Side-chain replacements in an antibody against a Roseivirga Rieske protein

The target was a Rieske domain-containing protein from Roseivirga, possibly a single domain of it. Its site combined strand backbone, hydrophobic side chains and charged residues with neighbouring helices and loops.

Target sequence: MGSAYRRVKIFNSQSAMEQVFVEKAIRVLRVGEQKVCLAKTKGEFFAFEALCPHQKQPLSEGSLNAFEEIICPLHFYRFNLKTGQEANRLCQDLKTFPLEIEADGVYVRVY

Starting antibody Fv: VH: QVQLVQSGAEVKKPGSSVKVSCKASGGTFDDVLLSWVRQAPGQGLEYLGYILPEDGATRYNQKFKGRVTITADKSTSTAYMELSSLRSEDTAVYYCARGLSSSYYFDNKTYWGQGTMVTVSS VL: DVVMTQSPLSLPVTLGQPASISCRSSQSREVPYLEPYVYWFQQRPGQSPRRLIYKNYKRDSGVPDRFSGSGSGTDFTLKISRVEAEDVGVYYCMQDLHPPYTFGQGTKLEIK

Predicted starting complex, target first:
């Protein structure tokens, strides 16, 4: 975790978020100057940095597998969506961002 | 090679229903969105909805408000689109398409059925 | 619904010259932070549509590299660097920002 973060409301409700995601969807959010990927898998949502740590490949062009991993399409590194760890420890971890689903909206903490 | 083969042309009266089939062959069926799109004569494309056959999840264009139903039969790799309460403005070619607007990375090629002409005339 | 507005609607082009088709989306106020995905389709005379570009700029398998997509926000462009006779047809953009998915009106490309 860095020295500071922003907590940003990205949807007005969980229903508004669900409306634009099917299972296995990966979408890009523009949060200020920062791009954040939001992915849905097994009914759960995960937020992470938009560029692969290895060579900055956009992860929105990647895929999700049954093990809750985002797969970079360039060299097929697999990152755990909960921890950010690459499956074989062959590159640095993917930065992940906490999502907070509240009664009044959905928030992301970005660093 | 994936192919999508649709059922043949239909002529229907106003107020009736039509059910168009779309049989997939030559690839996986369950884990790719299958969409339905129509095109009235001389007009552009209009989206109807999709199904993910894996879990049966559907989403419909609300313009059709309960008149459209999309289903899939995994055992035969066949999807169906049923449009009820037909009107003359429903006259169109109806297409099924795989990979049309998927957010899935592995959808790097699309496949379209040949189209099914549905004519609604009184 | 998100409205996709194409320009021009008719595009006569000299063989071998470049062509450019614009598509502008209306914004969705329900999802102001989401980047849209825009897709481009070609429909040759008498044929089913064919996707050319997905996710704004990625070419489908088998699509010649003279086709390119670009754009962000609300403004998107399909370019053909050098028009060939086989490129005659109608081109559609489609948005994946907010359901339902919607198409532009189409741009008819003709050789003049």
């Amino acid at each position: 975790m860095g020295s500071a973060y922003r907590r940003v409301k990205i949807f007005n409700s969980q229903s508004a978020m669900e409306q634009v995601f099917v299972e296995k969807a990966i979408r890009v959010l523009r949060v200020g100057e920062q791009k954040v990927c939001l992915a849905k898998t097994k009914g759960e949502f995960f937020a992470f940095e938009a560029l692969c740590p290895h060579q900055k490949q956009p992860l929105s062009e990647g895929s999700l597998n049954a093990f809750e991993e985002i797969i970079c399409p360039l060299h097929f590194y697999r990152f755990n969506l909960k921890t950010g760890q690459e499956a074989n420890r062959l590159c640095q971890d993917l930065k992940t961002f906490p999502l907070e689903i509240e009664a009044d909206g959905v928030y992301v903490r970005v660093y | 090679q994936v192919q999508l083969v649709q059922s043949g042309a239909e002529v229907k009266k106003p107020g009736s229903s039509v059910k168009v089939s779309c049989k997939a062959s030559g690839g996986t069926f369950d884990d790719v969105l299958l969409s339905w799109v129509r095109q009235a004569p001389g007009q552009g494309l209009e989206y109807l909805g999709y199904i993910l056959p894996e879990d049966g999840a559907t989403r419909y264009n609300q313009k059709f408000k309960g008149r459209v139903t999309i289903t899939a039969d995994k055992s035969t790799s066949t999807a169906y689109m049923e449009l009820s309460s037909l009107r003359s403005e429903d006259t169109a070619v109806y297409y099924c398409a795989r990979g049309l607007s998927s957010s899935y990375y592995f959808d790097n090629k699309t496949y379209w059925g040949q189209g099914t002409m549905v004519t609604v005339s009184s | 619904d998100v409205v996709m507005t194409q320009s021009p609607l008719s595009l006569p082009v000299t063989l071998g010259q470049p062509a450019s088709i614009s598509c502008r989306s209306s914004q969705s106020r329900e999802v102001p932070y989401l980047e849209p995905y825009v897709y481009w389709f070609q429909q040759r005379p008498g044929q089913s549509p064919r996707r050319l570009i997905y996710k704004n700029y990625k070419r489908d398998s088998g699509v010649p590299d003279r086709f390119s997509g670009s754009g962000s926000g609300t403004d998107f462009t399909l370019k053909i660097s050098r028009v060939e006779a086989e490129d005659v047809g109608v081109y559609y953009c489609m948005q994946d920002l907010h359901p339902p998915y919607t198409f532009g009106q189409g741009t008819k490309l003709e050789i003049k």

All structures were modelled and all binding effects computed, not measured. Numbering is sequential along each chain; binder residues are marked VH or VL, and unmarked residues belong to the target.

Initially, CDR-L1 lay along the target strand around V28 and against F11 and V20. CDR-L2 met E61, CDR-L3 reached Q19, V20 and R27, and VH contacts included V22 and K24. Each step was compared with the baseline, the best design up to that point.

Step 1, VH Y105D/VL V31Y, ranked higher and became the baseline. VL Y31 kept the valine's packing on F11 and V20, and also reached A16, hydrogen bonding to its backbone. VH D105 gave up packing against S63 and P73. The ring's longer reach may have helped, but neither replacement could be credited separately.

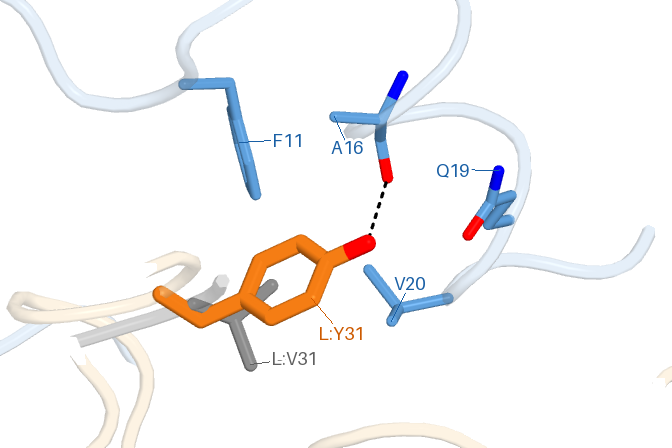
VL V31Y beside target F11, A16, Q19 and V20, with the old side chain gray, the new one orange and target residues blue. These views use one predicted model apiece and draw its polar contacts as dashes; some don't hold up in repeat predictions, and the text doesn't count them.

In step 2, VL L97D reduced predicted binding. The leucine had only grazed V20 and R27, whereas aspartate formed a salt bridge with R27. Since VL D96 had paired with that arginine from the start, another carboxylate perhaps could not repay the cost of shedding its water.

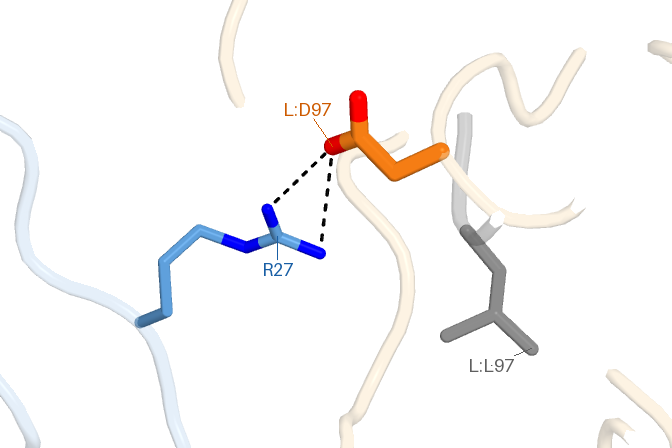
VL L97D beside target R27.

Step 3, VL E35N/Y37F, ranked lower. Neutral VL N35 kept the backbone hydrogen bond and packing with V28 but lost the salt bridges to R30 and K35. Either ring at VL 37 made only marginal contact. Lost charge pairing was a plausible cause, though the missing hydroxyl could also have mattered.

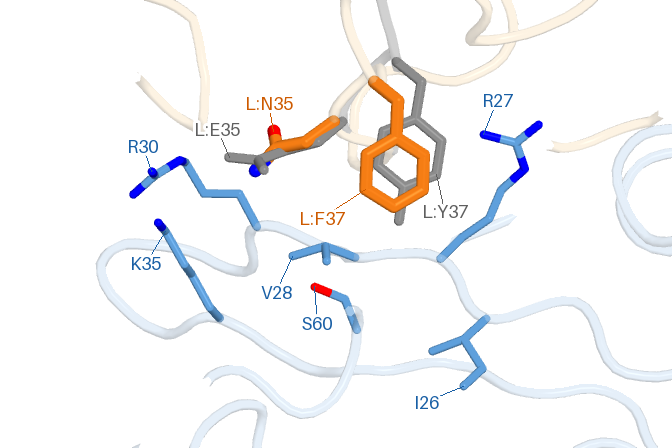
VL E35N/Y37F with target I26, R27, V28, R30, K35 and S60.

With VL Y33R/E35N in step 4, the modelled interface deteriorated sharply, and the antibody could not be placed reliably. VL Y33 had rested against V8 and I10. Adding a positive charge while removing a negative one near R30 and K35 probably made the loop a poor electrostatic match.

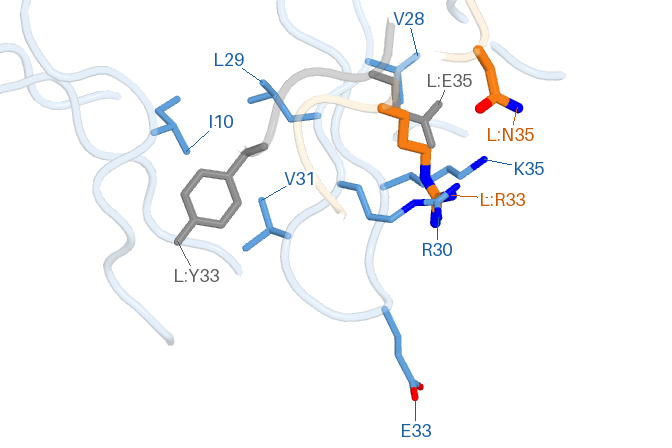
VL Y33R/E35N laid onto the baseline pose, near target I10, V28, R30 and K35.

Step 5, VL L34Y/E35Y, was predicted to be severely damaging and gave no dependable binding geometry. VL L34 had fitted among V20, R27 and L29, while VL E35 paired with the basic residues. Bulky rings may have crowded the strand as well as removing that attraction.

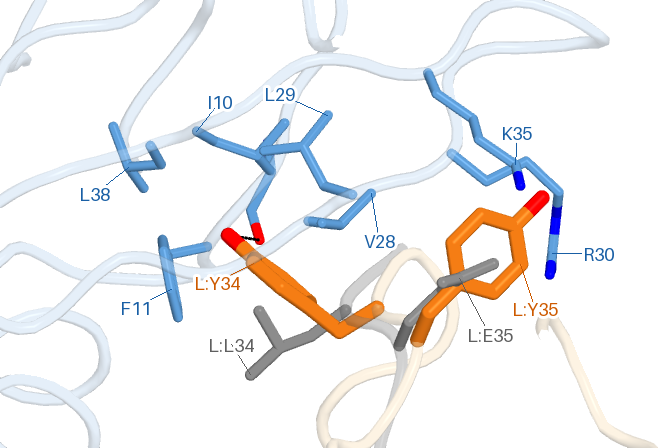
VL L34Y/E35Y among target I10, F11, V28, L29, R30, K35 and L38.

VL Y31N, in step 6, was expected to give a much weaker binder. Its position on the target was uncertain, but a small polar amide would presumably be a poor substitute for a ring covering hydrophobic F11, A16 and V20.

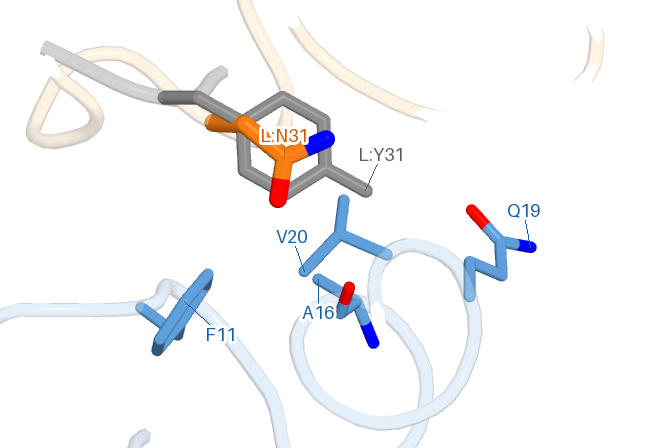
VL Y31N beside target F11, A16, Q19 and V20.

Step 7, VL Y31M/P99L, ranked far lower, with no trustworthy model of the complex. It removed the tyrosine that bonded to A16. VL P99 had no persistent contact in this baseline, but proline restricts the backbone and may have shaped CDR-L3. Either replacement could have been responsible.

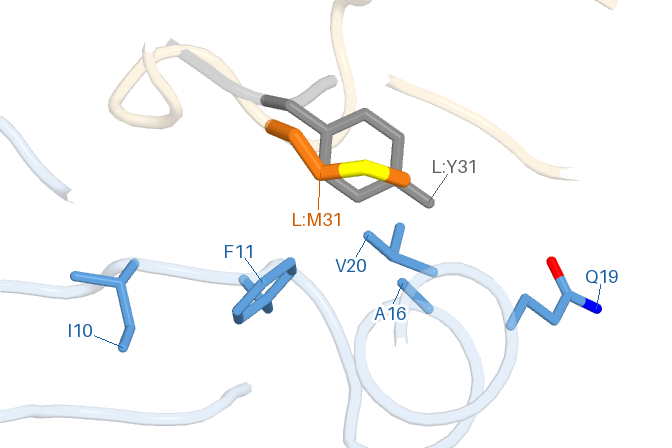
VL Y31M near target I10, F11, A16, Q19 and V20.

In step 8, VH T110S improved predicted binding and was carried forward. Neither residue at this CDR-H3 position made lasting contact with the target. Elsewhere, VH R59 and VL K55 gained hydrogen bonds to the backbones of E18 and S60, respectively. The effect was presumably indirect, since local contacts did not explain it.

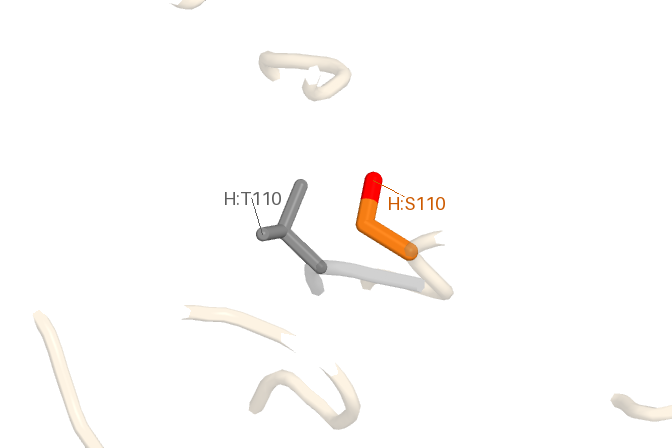
VH T110S, with no target residue close enough to be drawn.

Step 9 made VL E35N alone, and predicted binding was greatly reduced. The backbone hydrogen bond with V28 survived, but packing on V28 and R30 and the salt bridge to K35 disappeared. This suggested that glutamate's length and charge mattered beyond the backbone pairing.

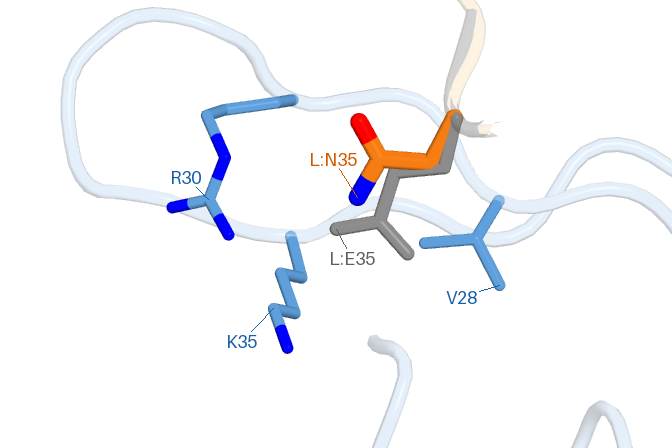
VL E35N beside target V28, R30 and K35.

With VH S103D/VL Y33H in step 10, the modelled interface improved, and both replacements entered the baseline. VH D103 settled against V22, which serine had scarcely reached. VL H33 lost the tyrosine's contact with V8, kept those with I10 and R30, and added hydrogen bonds to the backbones of K9 and R30. A compact polar ring may suit exposed strand edges, although its share of the gain was not isolated.

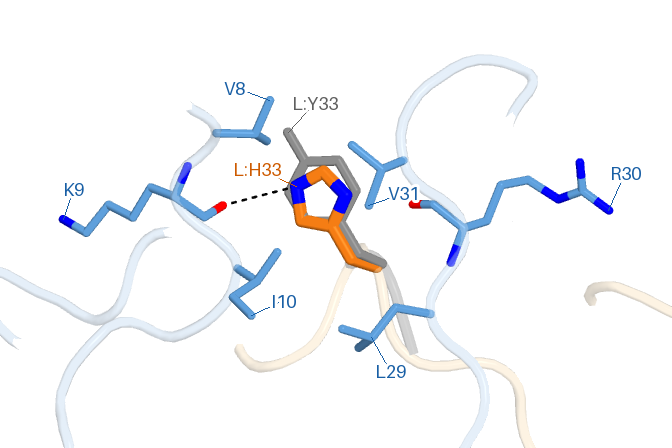
VL Y33H among target V8, K9, I10, L29, R30 and V31.

Step 11, VH D103L, ranked far lower. The leucine lay against R27 instead of V22, while VL E35 lost its backbone hydrogen bond to R27 and VL P99 left Q19. Unlike serine or aspartate, a larger nonpolar group may have disturbed the polar network around that arginine.

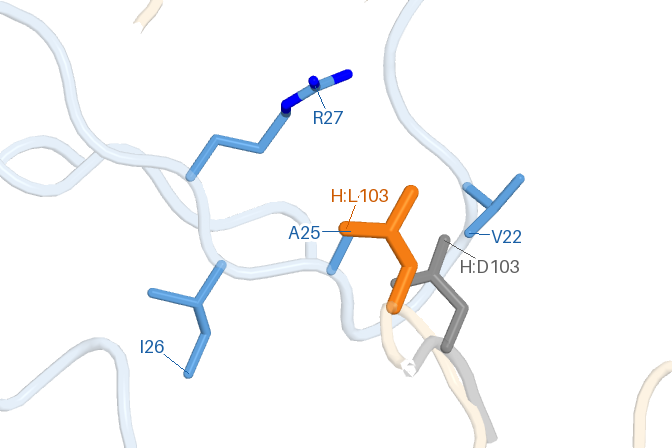
VH D103L near target V22, A25, I26 and R27.

In step 12, VL H33R/L34G was predicted to be highly damaging, and no reliable bound arrangement emerged. Glycine removed the side chain that had met V20, R27 and L29, and probably loosened the loop. Arginine replaced the hydrogen-bonding ring with a positive charge near R30, another possible penalty.

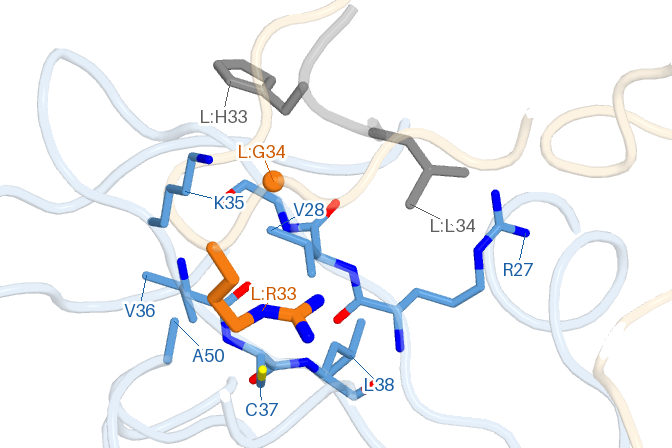
VL H33R/L34G laid onto the baseline pose, near target R27, V28, L29, K35 and L38.

VL L34F, in step 13, was expected to make a far weaker binder. The ring reached F11 and L38 but left V20. Meanwhile, VL E35 lost its V28 packing and backbone bond to R27, and VL Y37 lost its bond to the I26 backbone. The extra bulk apparently fitted only at its neighbours' expense.

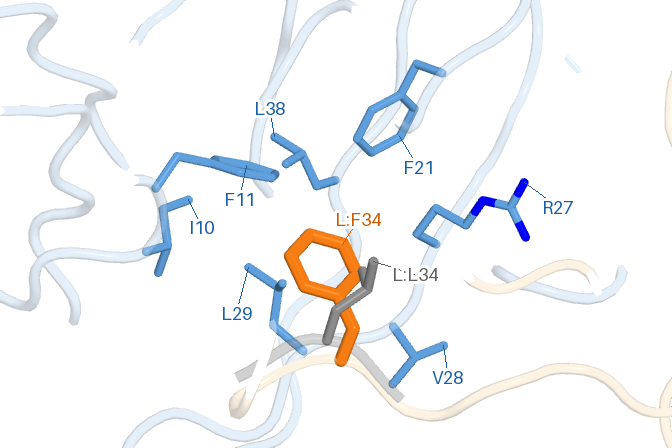
VL L34F among target I10, F11, F21, R27, V28, L29 and L38.

Step 14, the reversion VL Y31V, left predicted binding essentially unchanged, and the baseline kept tyrosine. Valine retained F11 but lost A16 and V20. Set beside the asparagine result, this suggested that hydrophobic contact with F11 mattered more than the A16 hydrogen bond. It also cautioned against attributing step 1 to the tyrosine.

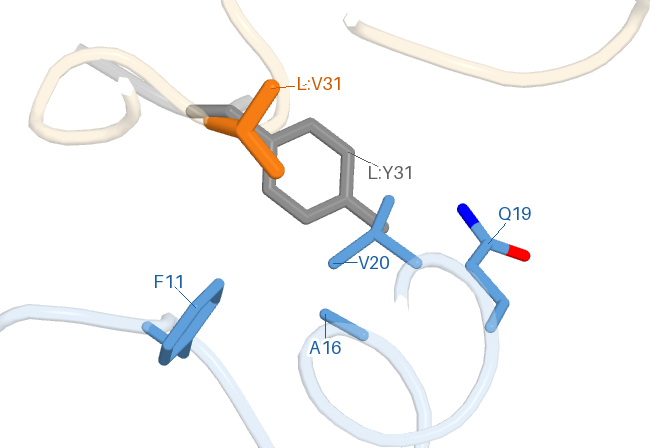
VL Y31V beside target F11, A16, Q19 and V20.

In step 15, VH D31G/Y104W was predicted to be tolerated, ranking about level, and was not adopted. Glycine gave up only a glancing contact with K24. Tryptophan preserved the hydrogen bond to the E23 backbone and shifted its packing from V22 to E23 and K24, seemingly an even trade.

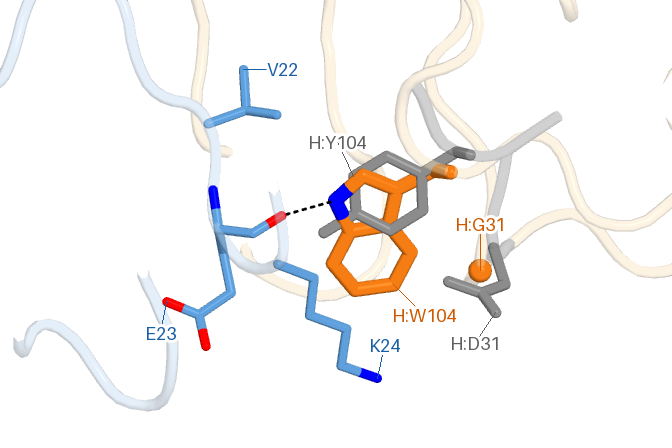
VH D31G/Y104W with target V22, E23 and K24.

Step 16, VH D103L/VL L34I, ranked lower. VH L103 left V22 for A25 and R27, while VL I34 kept the leucine's partners and added F11. The losses of step 11 recurred, and VL Y37 lost its bond to I26. The contacts did not clearly explain why the pair fared less badly than VH D103L alone.

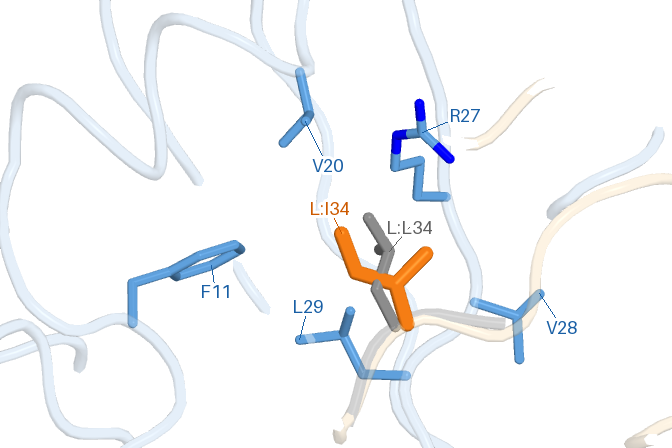
VL L34I among target F11, V20, R27, V28 and L29.

With VL R29L/Y31N in step 17, predicted binding was sharply reduced, and the complex could not be modelled with confidence. VL R29 had made no stable target contact. Because VL Y31N alone had behaved similarly, lost hydrophobic packing was probably explanation enough.

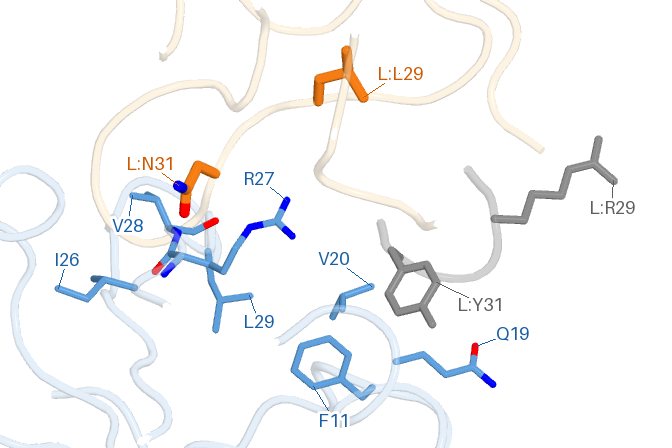
VL R29L/Y31N laid onto the baseline pose, near target F11, Q19, V20, R27 and L29.

The best design overall came from step 10 and carried VH S103D/Y105D/T110S and VL V31Y/Y33H. It ranked far higher than the start, and its interface was predicted with confidence.

Final sequence: VH: QVQLVQSGAEVKKPGSSVKVSCKASGGTFDDVLLSWVRQAPGQGLEYLGYILPEDGATRYNQKFKGRVTITADKSTSTAYMELSSLRSEDTAVYYCARGLSSDYDFDNKSYWGQGTMVTVSS VL: DVVMTQSPLSLPVTLGQPASISCRSSQSREYPHLEPYVYWFQQRPGQSPRRLIYKNYKRDSGVPDRFSGSGSGTDFTLKISRVEAEDVGVYYCMQDLHPPYTFGQGTKLEIK

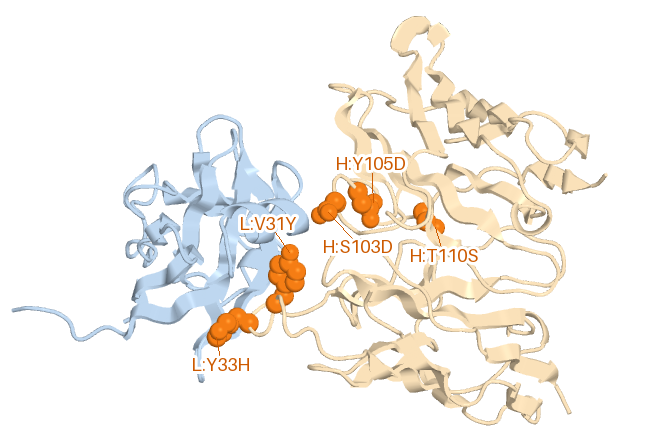
The final complex, with the target pale blue, the binder pale orange and side chains that differ from the start as orange spheres.

The predictions favored an interface centred on CDR-L1, paired with the target backbone at V28 and R30. They preferred tyrosine or valine at VL 31 against F11, leucine at VL 34 against V20 and L29, and glutamate at VL 35 facing R30 and K35. A ring suited VL 33, with histidine ranking best when accompanied by aspartate at VH 103, and either tyrosine or tryptophan appeared acceptable at VH 104. Salt bridges from VL D96 to R27 and VL K58 to E61 supported the modelled interface, but those positions were never varied.

The predictions argued against asparagine at VL 31, aromatic bulk at VL 34, loss of the acid at VL 35, an extra acid at VL 97 and leucine at VH 103. Arginine at VL 33 and glycine at VL 34 also looked unfavorable, although both were seen only in paired replacements.